The target is the GTP-binding protein HSR1-related protein from Mahella.

Target sequence: MVMKTCVLIGKPNVGKTLLLLNLAKFLGNKTIKLHFINADGNSMAKVYDIEVAKHYLCNRQPFSTMGIQWARINVGRQYIELVDTTGLTNDMPEAIDLRSAMAQTIIFIKNASILLHVVDASALSSQTLPIDDIDTVLSDTFGRNDNYLMLVNKIDMMDRTDGLSNKVTQAFNVSDDKIIYVSALNKTGFNGIINRINE

Starting binder sequence: NELEERYKKLLKEYKEKIKELPEKLDNLDDEDVEEFVDAVFSGKPFKAKPLSKDFQKFEERVFNLFFEIIKLKRKIRKVAKKLKK

All structures and binding changes described here were computed, and none was measured.

## Variant 1: R74K

Binder Arg74, in helix 3, only grazed target Asn90 and Asp91. With R74K in place, the binder appeared to match the parent sequence in predicted binding. The lysine hydrogen-bonded to the Asn90 backbone and leaned against target Asp132. Either positive side chain probably suited these acidic loops, and arginine stayed.

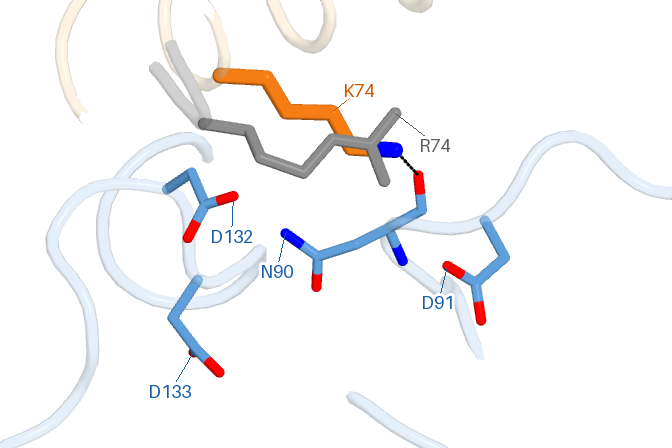
R74K near target Asn90, Asp91 and Asp132, with the old side chain gray, the new one orange and target residues blue. Here and below, any dashes link polar atoms that lie close in one sampled model; a bond that most other predictions lack is treated as absent in the text.

## Variant 2: D26A+L28Y+F41I+R77M

Binder Asp26 brushed target Lys110, and Leu28 rested against it. Binder Phe41 lay on target Thr5, Trp70, Glu81, Val83 and Phe108, while Arg77 had no lasting partner. Compared with the parent sequence, the set was predicted to reduce affinity sharply and was dropped.

Ala26 lost contact, Tyr28 made a backbone hydrogen bond to Lys110, Ile41 lost Trp70 and Val83, and Met77 reached target Ile131 and Asp132. No single mutation could be blamed.

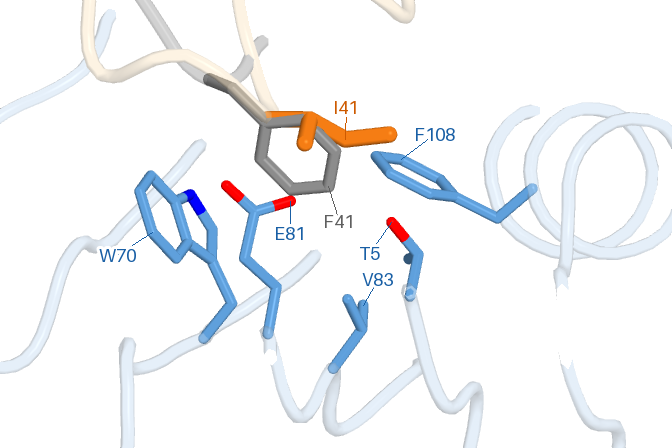
F41I with target Thr5, Trp70, Glu81, Val83 and Phe108.

## Variant 3: K73T

Binder Lys73, in helix 3, formed a salt bridge with target Asp140. The model said K73T left the interface about as strong, so lysine stayed. Threonine gave up the bridge and touched target Ile131, while binder Arg74 gained a hydrogen bond to the target's Asn90 backbone. The bridge seemed replaceable.

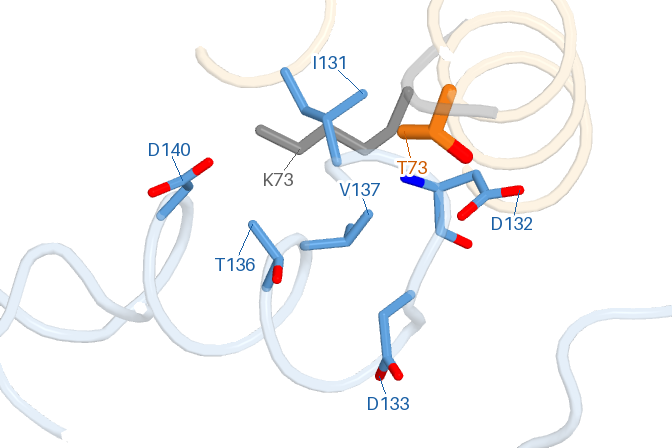
K73T with target Ile131, Val137 and Asp140.

## Variant 4: P22H

Binder Pro22, in helix 1, sat against target Thr141. With P22H in place, the binder was predicted to outbind the parent sequence, and the mutation was carried forward.

Histidine kept that contact, hydrogen-bonded to the Thr141 backbone and reached target Phe142, which binder Leu25 released. The gain plausibly came from a ring that could both pack and donate a hydrogen bond. Removing a proline may also have steadied the helix.

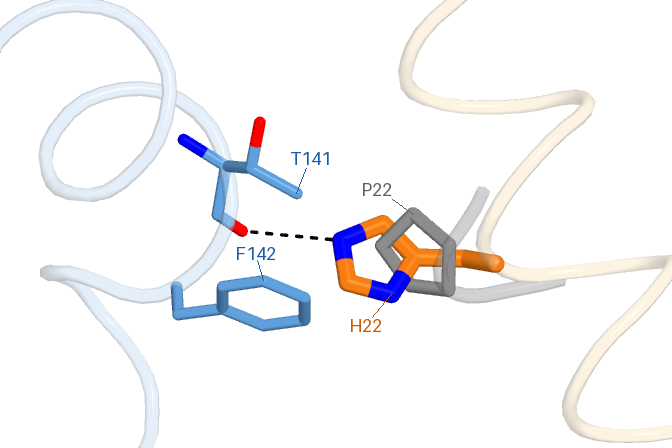
P22H beside target Thr141 and Phe142.

## Variant 5: Y14K

Binder Tyr14, in helix 1, lay against target Asp140 and hydrogen-bonded to it. Y14K was predicted to cut affinity far below that of the parent sequence and was discarded.

Despite its complementary charge, lysine found no stable partner. Binder Ile18, His22 and Leu25 also lost contacts, suggesting that the aromatic ring had helped position helix 1.

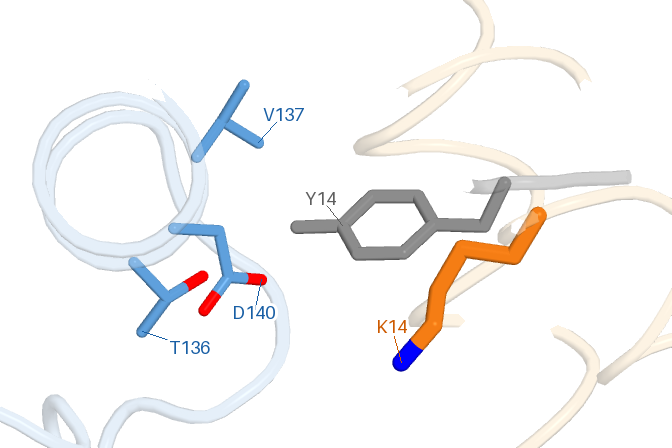
Y14K near target Thr136, Val137 and Asp140.

## Variant 6: D30N+E59M+F63W+R77K

Binder Asp30 formed a salt bridge with target Lys110, and Glu59 hydrogen-bonded to target Ser100. Binder Phe63 nestled among target Met92, Pro93, Arg99 and Met102, while Arg77 now touched target Ile131 and paired with Asp132. The model said these mutations left interface strength about the same, and none was kept.

Asn30 lost the bridge, and Met59 met target Ala103 and Ile106. Trp63 touched target Leu88, Met92, Met102 and Ile106 and hydrogen-bonded to the Met102 backbone. Lys77 paired with target Asp133 instead. Gains and losses may have cancelled.

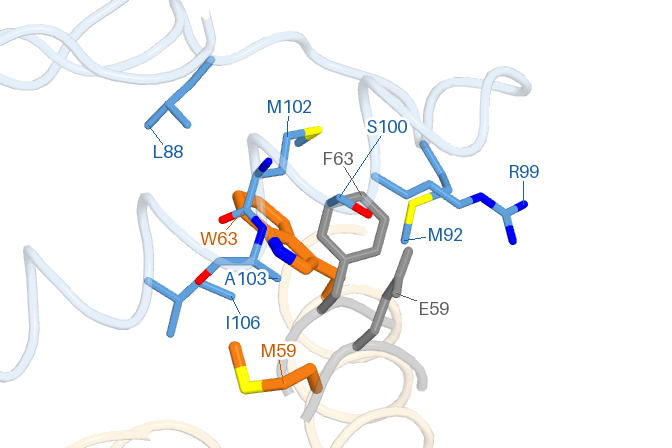
F63W and E59M with target Met92, Ser100, Met102, Ala103 and Ile106.

## Variant 7: D26N

Binder Asp26, in helix 1, was in only marginal contact with target Lys110. With D26N in place, the binder appeared to equal the parent sequence in modelled affinity, so aspartate stayed. Asparagine was just as peripheral, suggesting that the charge contributed little.

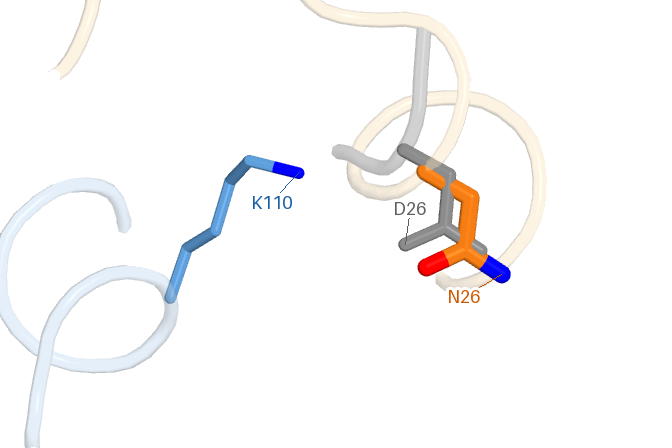
D26N beside target Lys110.

## Variant 8: Y14K+L25W+L28D+K44L

Binder Tyr14 engaged target Asp140, and Leu25 touched target Ile106 and made a backbone hydrogen bond to Lys110. Binder Leu28 also lay against Lys110, while Lys44 skimmed target Gly41. Relative to the parent sequence, this set was predicted to reduce affinity severely and was rejected.

The binder could not be placed reliably, leaving no new contacts to interpret. Y14K had been costly alone and was a likely contributor.

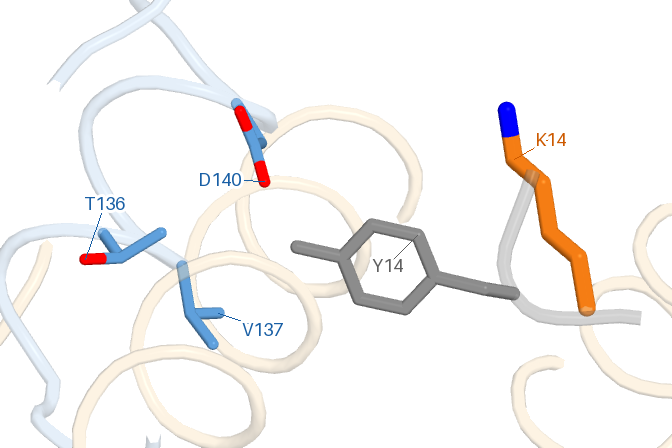
Y14K near target Thr136, Val137 and Asp140, with the variant laid onto the earlier design's pose.

## Variant 9: D26E+F41I

Binder Asp26 grazed target Lys110, and Phe41, in helix 2, covered the target patch around Trp70, Val83 and Phe108. The model said the pair preserved the interface's strength, and the parent sequence stood.

Glu26 remained peripheral. Ile41 lost target Thr5 and Val83, kept Trp70, Glu81 and Phe108, and added a backbone hydrogen bond to Trp70. A smaller hydrophobic residue evidently could serve, so F41I alone probably did not explain variant 2.

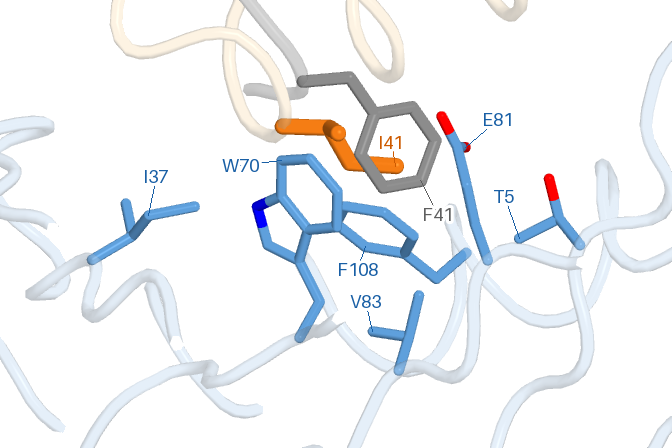
F41I with target Trp70, Glu81, Val83 and Phe108.

## Variant 10: P45G+A80E

Binder Pro45, in the loop after helix 2, brushed target Gly41, and Ala80 in helix 3 had no regular partner. With both mutations in place, the binder was predicted to bind more tightly than the parent sequence, and both were carried forward.

Gly45 only skimmed target Gly41 and Ser43, and Glu80 stayed unengaged. However, binder Phe46 reached target Ile37, Val40 gained a backbone hydrogen bond to target Trp70, and Leu25 met target Ile107. A more flexible loop may have let its neighbors settle, though neither mutation was tested alone.

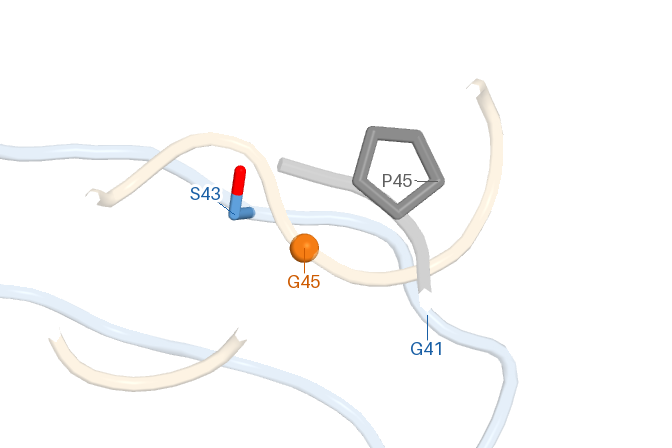
P45G near target Gly41 and Ser43.

## Variant 11: I18V+F55R+E59Q+R74S

Binder Ile18 touched target Asp140 and Thr141, and Phe55 touched target Ile107. Binder Glu59 lay along target Ala103 and hydrogen-bonded to Gln104, while Arg74 bonded to the target's Asn90 backbone and paired with Asp91. The set was predicted to reduce affinity relative to the parent sequence and was dropped.

Val18 made only faint contact, Arg55 made no steady one, Gln59 moved to Ile107, and Ser74 merely grazed target Asp133. Shortening positions 18 and 74 may have loosened the grip, but the effects could not be separated.

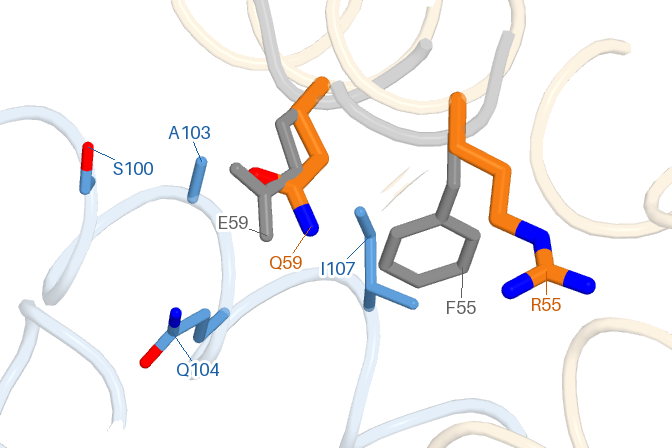
E59Q and F55R with target Ala103, Gln104 and Ile107.

## Variant 12: F36Y+S42D+F55M+K73Q

Binder Phe36 lay against target Gln104, Ile107 and Phe108, Ser42 was unengaged, and Phe55 touched Ile107. Binder Lys73 contacted target Asp133 and Val137 and formed a salt bridge with Asp140. The model said the combination strengthened the interface, making it the new parent sequence.

The binder shifted on the target. Tyr36 kept Gln104 and Ile107, Asp42 and Met55 had no steady partners, and Gln73 lay against Val137 and hydrogen-bonded to Asp140. Binder Leu25 regained target Phe142, while Tyr14 and Ile18 released Asp140. The benefit may have come from this overall reseating, with no mutation individually credited.

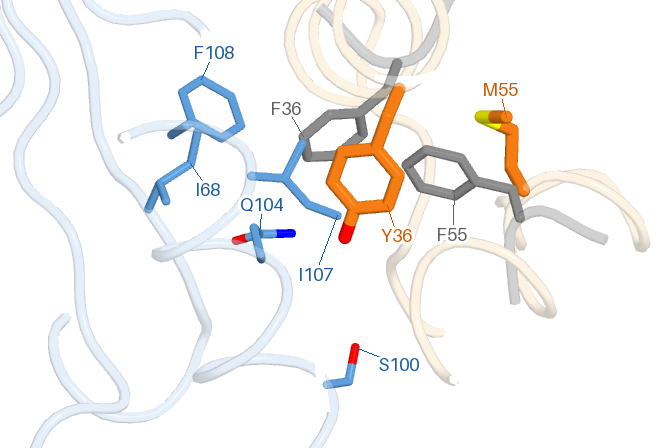
F36Y and F55M with target Gln104, Ile107 and Phe108.

## Variant 13: D26E+F41K+E59L+Q73R

Binder Asp26 now made a backbone hydrogen bond to target Lys110, and Phe41 covered target Trp70, Glu81, Val83 and Phe108. Binder Glu59 and Gln73 hydrogen-bonded to target Ser100 and Asp140, respectively. With these mutations in place, the binder appeared to underperform the parent sequence in predicted binding, so none was kept.

The pose shifted, and those hydrogen bonds disappeared. Leu59 met target Ala103 and Ile107, and Arg73 lay along target Asp133, Thr136 and Val137. Lys41 paired with Glu81 but lost Val83 and approached the like-charged target Arg72. Charge on that largely hydrophobic patch may have added to the cost.

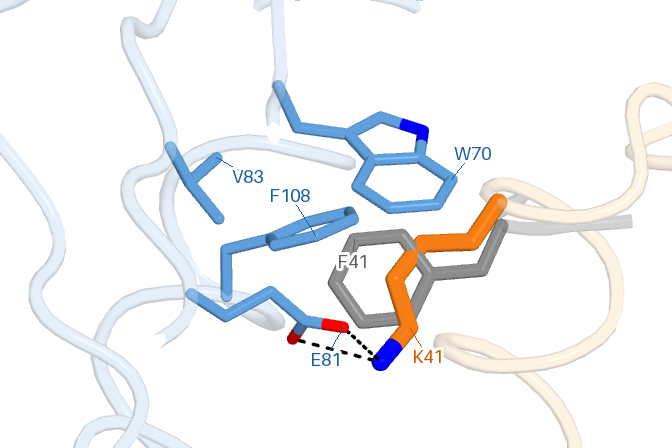
F41K with target Trp70, Glu81, Val83 and Phe108.

## Variant 14: V62L+R74K+R77E+K78Q

Binder Val62 fitted against target Ala103, Ile106 and Ile107. Binder Arg74 hydrogen-bonded to the target backbone at Asn90 and Asp132, and Arg77 did so at Pro130 and Ile131, also bonding to Thr136. Binder Lys78 touched Ile131. Against the parent sequence, the set was predicted to reduce affinity greatly and was rejected.

The binder adopted a different pose. Leu62 touched target Met102, Lys74 and Gln78 lost their partners, and Glu77 sat near the like-charged target Asp91. Removing positive charge beside acidic loops was a plausible cause.

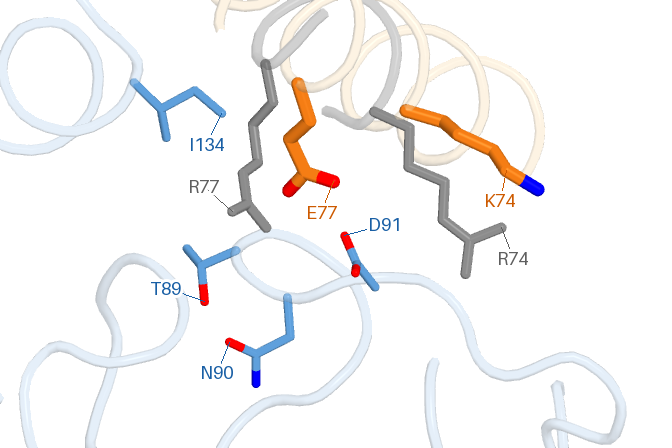
R77E and R74K near target Asn90 and Asp91, with the old binder laid onto the new pose.

## Variant 15: R77N

Binder Arg77, late in helix 3, lay against target Ile131 and Thr136 and hydrogen-bonded to Thr136 and the Pro130 and Ile131 backbone. The model said R77N weakened the interface substantially, so arginine stayed.

Asparagine held no lasting contact, and distant contacts from binder Asp26, Tyr36 and Val40 also went. It was probably too short to replace arginine, which seemed to anchor this pose.

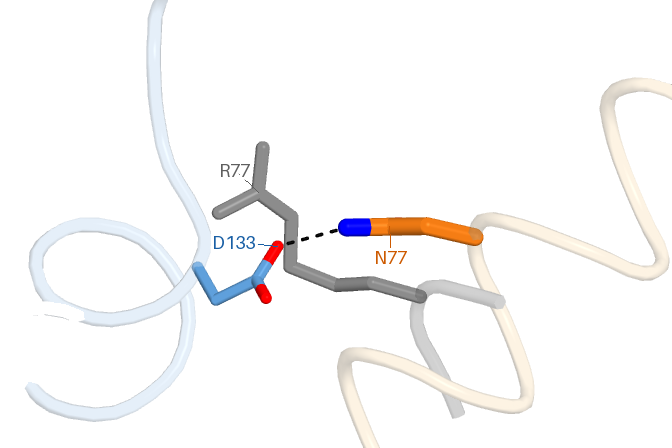
R77N near target Asp133, with the old binder laid onto the new pose.

## What the predictions favor

Variant 12 was the best overall, carrying P22H+F36Y+S42D+P45G+F55M+K73Q+A80E. It was predicted to bind far better than the starting design, with a confidently modelled interface.

Final binder sequence: NELEERYKKLLKEYKEKIKELHEKLDNLDDEDVEEYVDAVFDGKGFKAKPLSKDMQKFEERVFNLFFEIIKLQRKIRKVEKKLKK

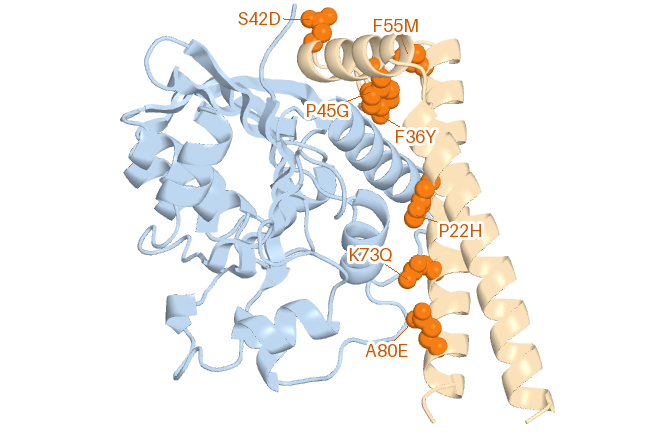
The final complex, with the target pale blue, the binder pale orange and side chains that differ from the start as orange spheres.

The predictions favored a hydrophobic center. Binder Val62, Phe63, Phe66, Phe67 and Ile70 covered the target surface around Met92, Met102 and Ile106. Binder Tyr36, Val37, Val40 and Phe41 covered target Ile107, Phe108 and Trp70, with isoleucine apparently tolerated at position 41.

At the edges, the model preferred histidine at binder position 22 beside target Thr141, and long, positive hydrogen-bond donors at 74 and especially 77 for the target's acidic loops. Position 73 needed no positive charge, and the side-chain charge at 26 seemed unimportant. Gly45 was favored, though tested only alongside Glu80.

The clearest predicted liabilities were asparagine at binder position 77 and lysine at 14, although the latter was tested only before Tyr14 left the interface. Combinations containing Lys41, Ser74 or Glu77 also fared poorly, so the predictions argued more tentatively against those.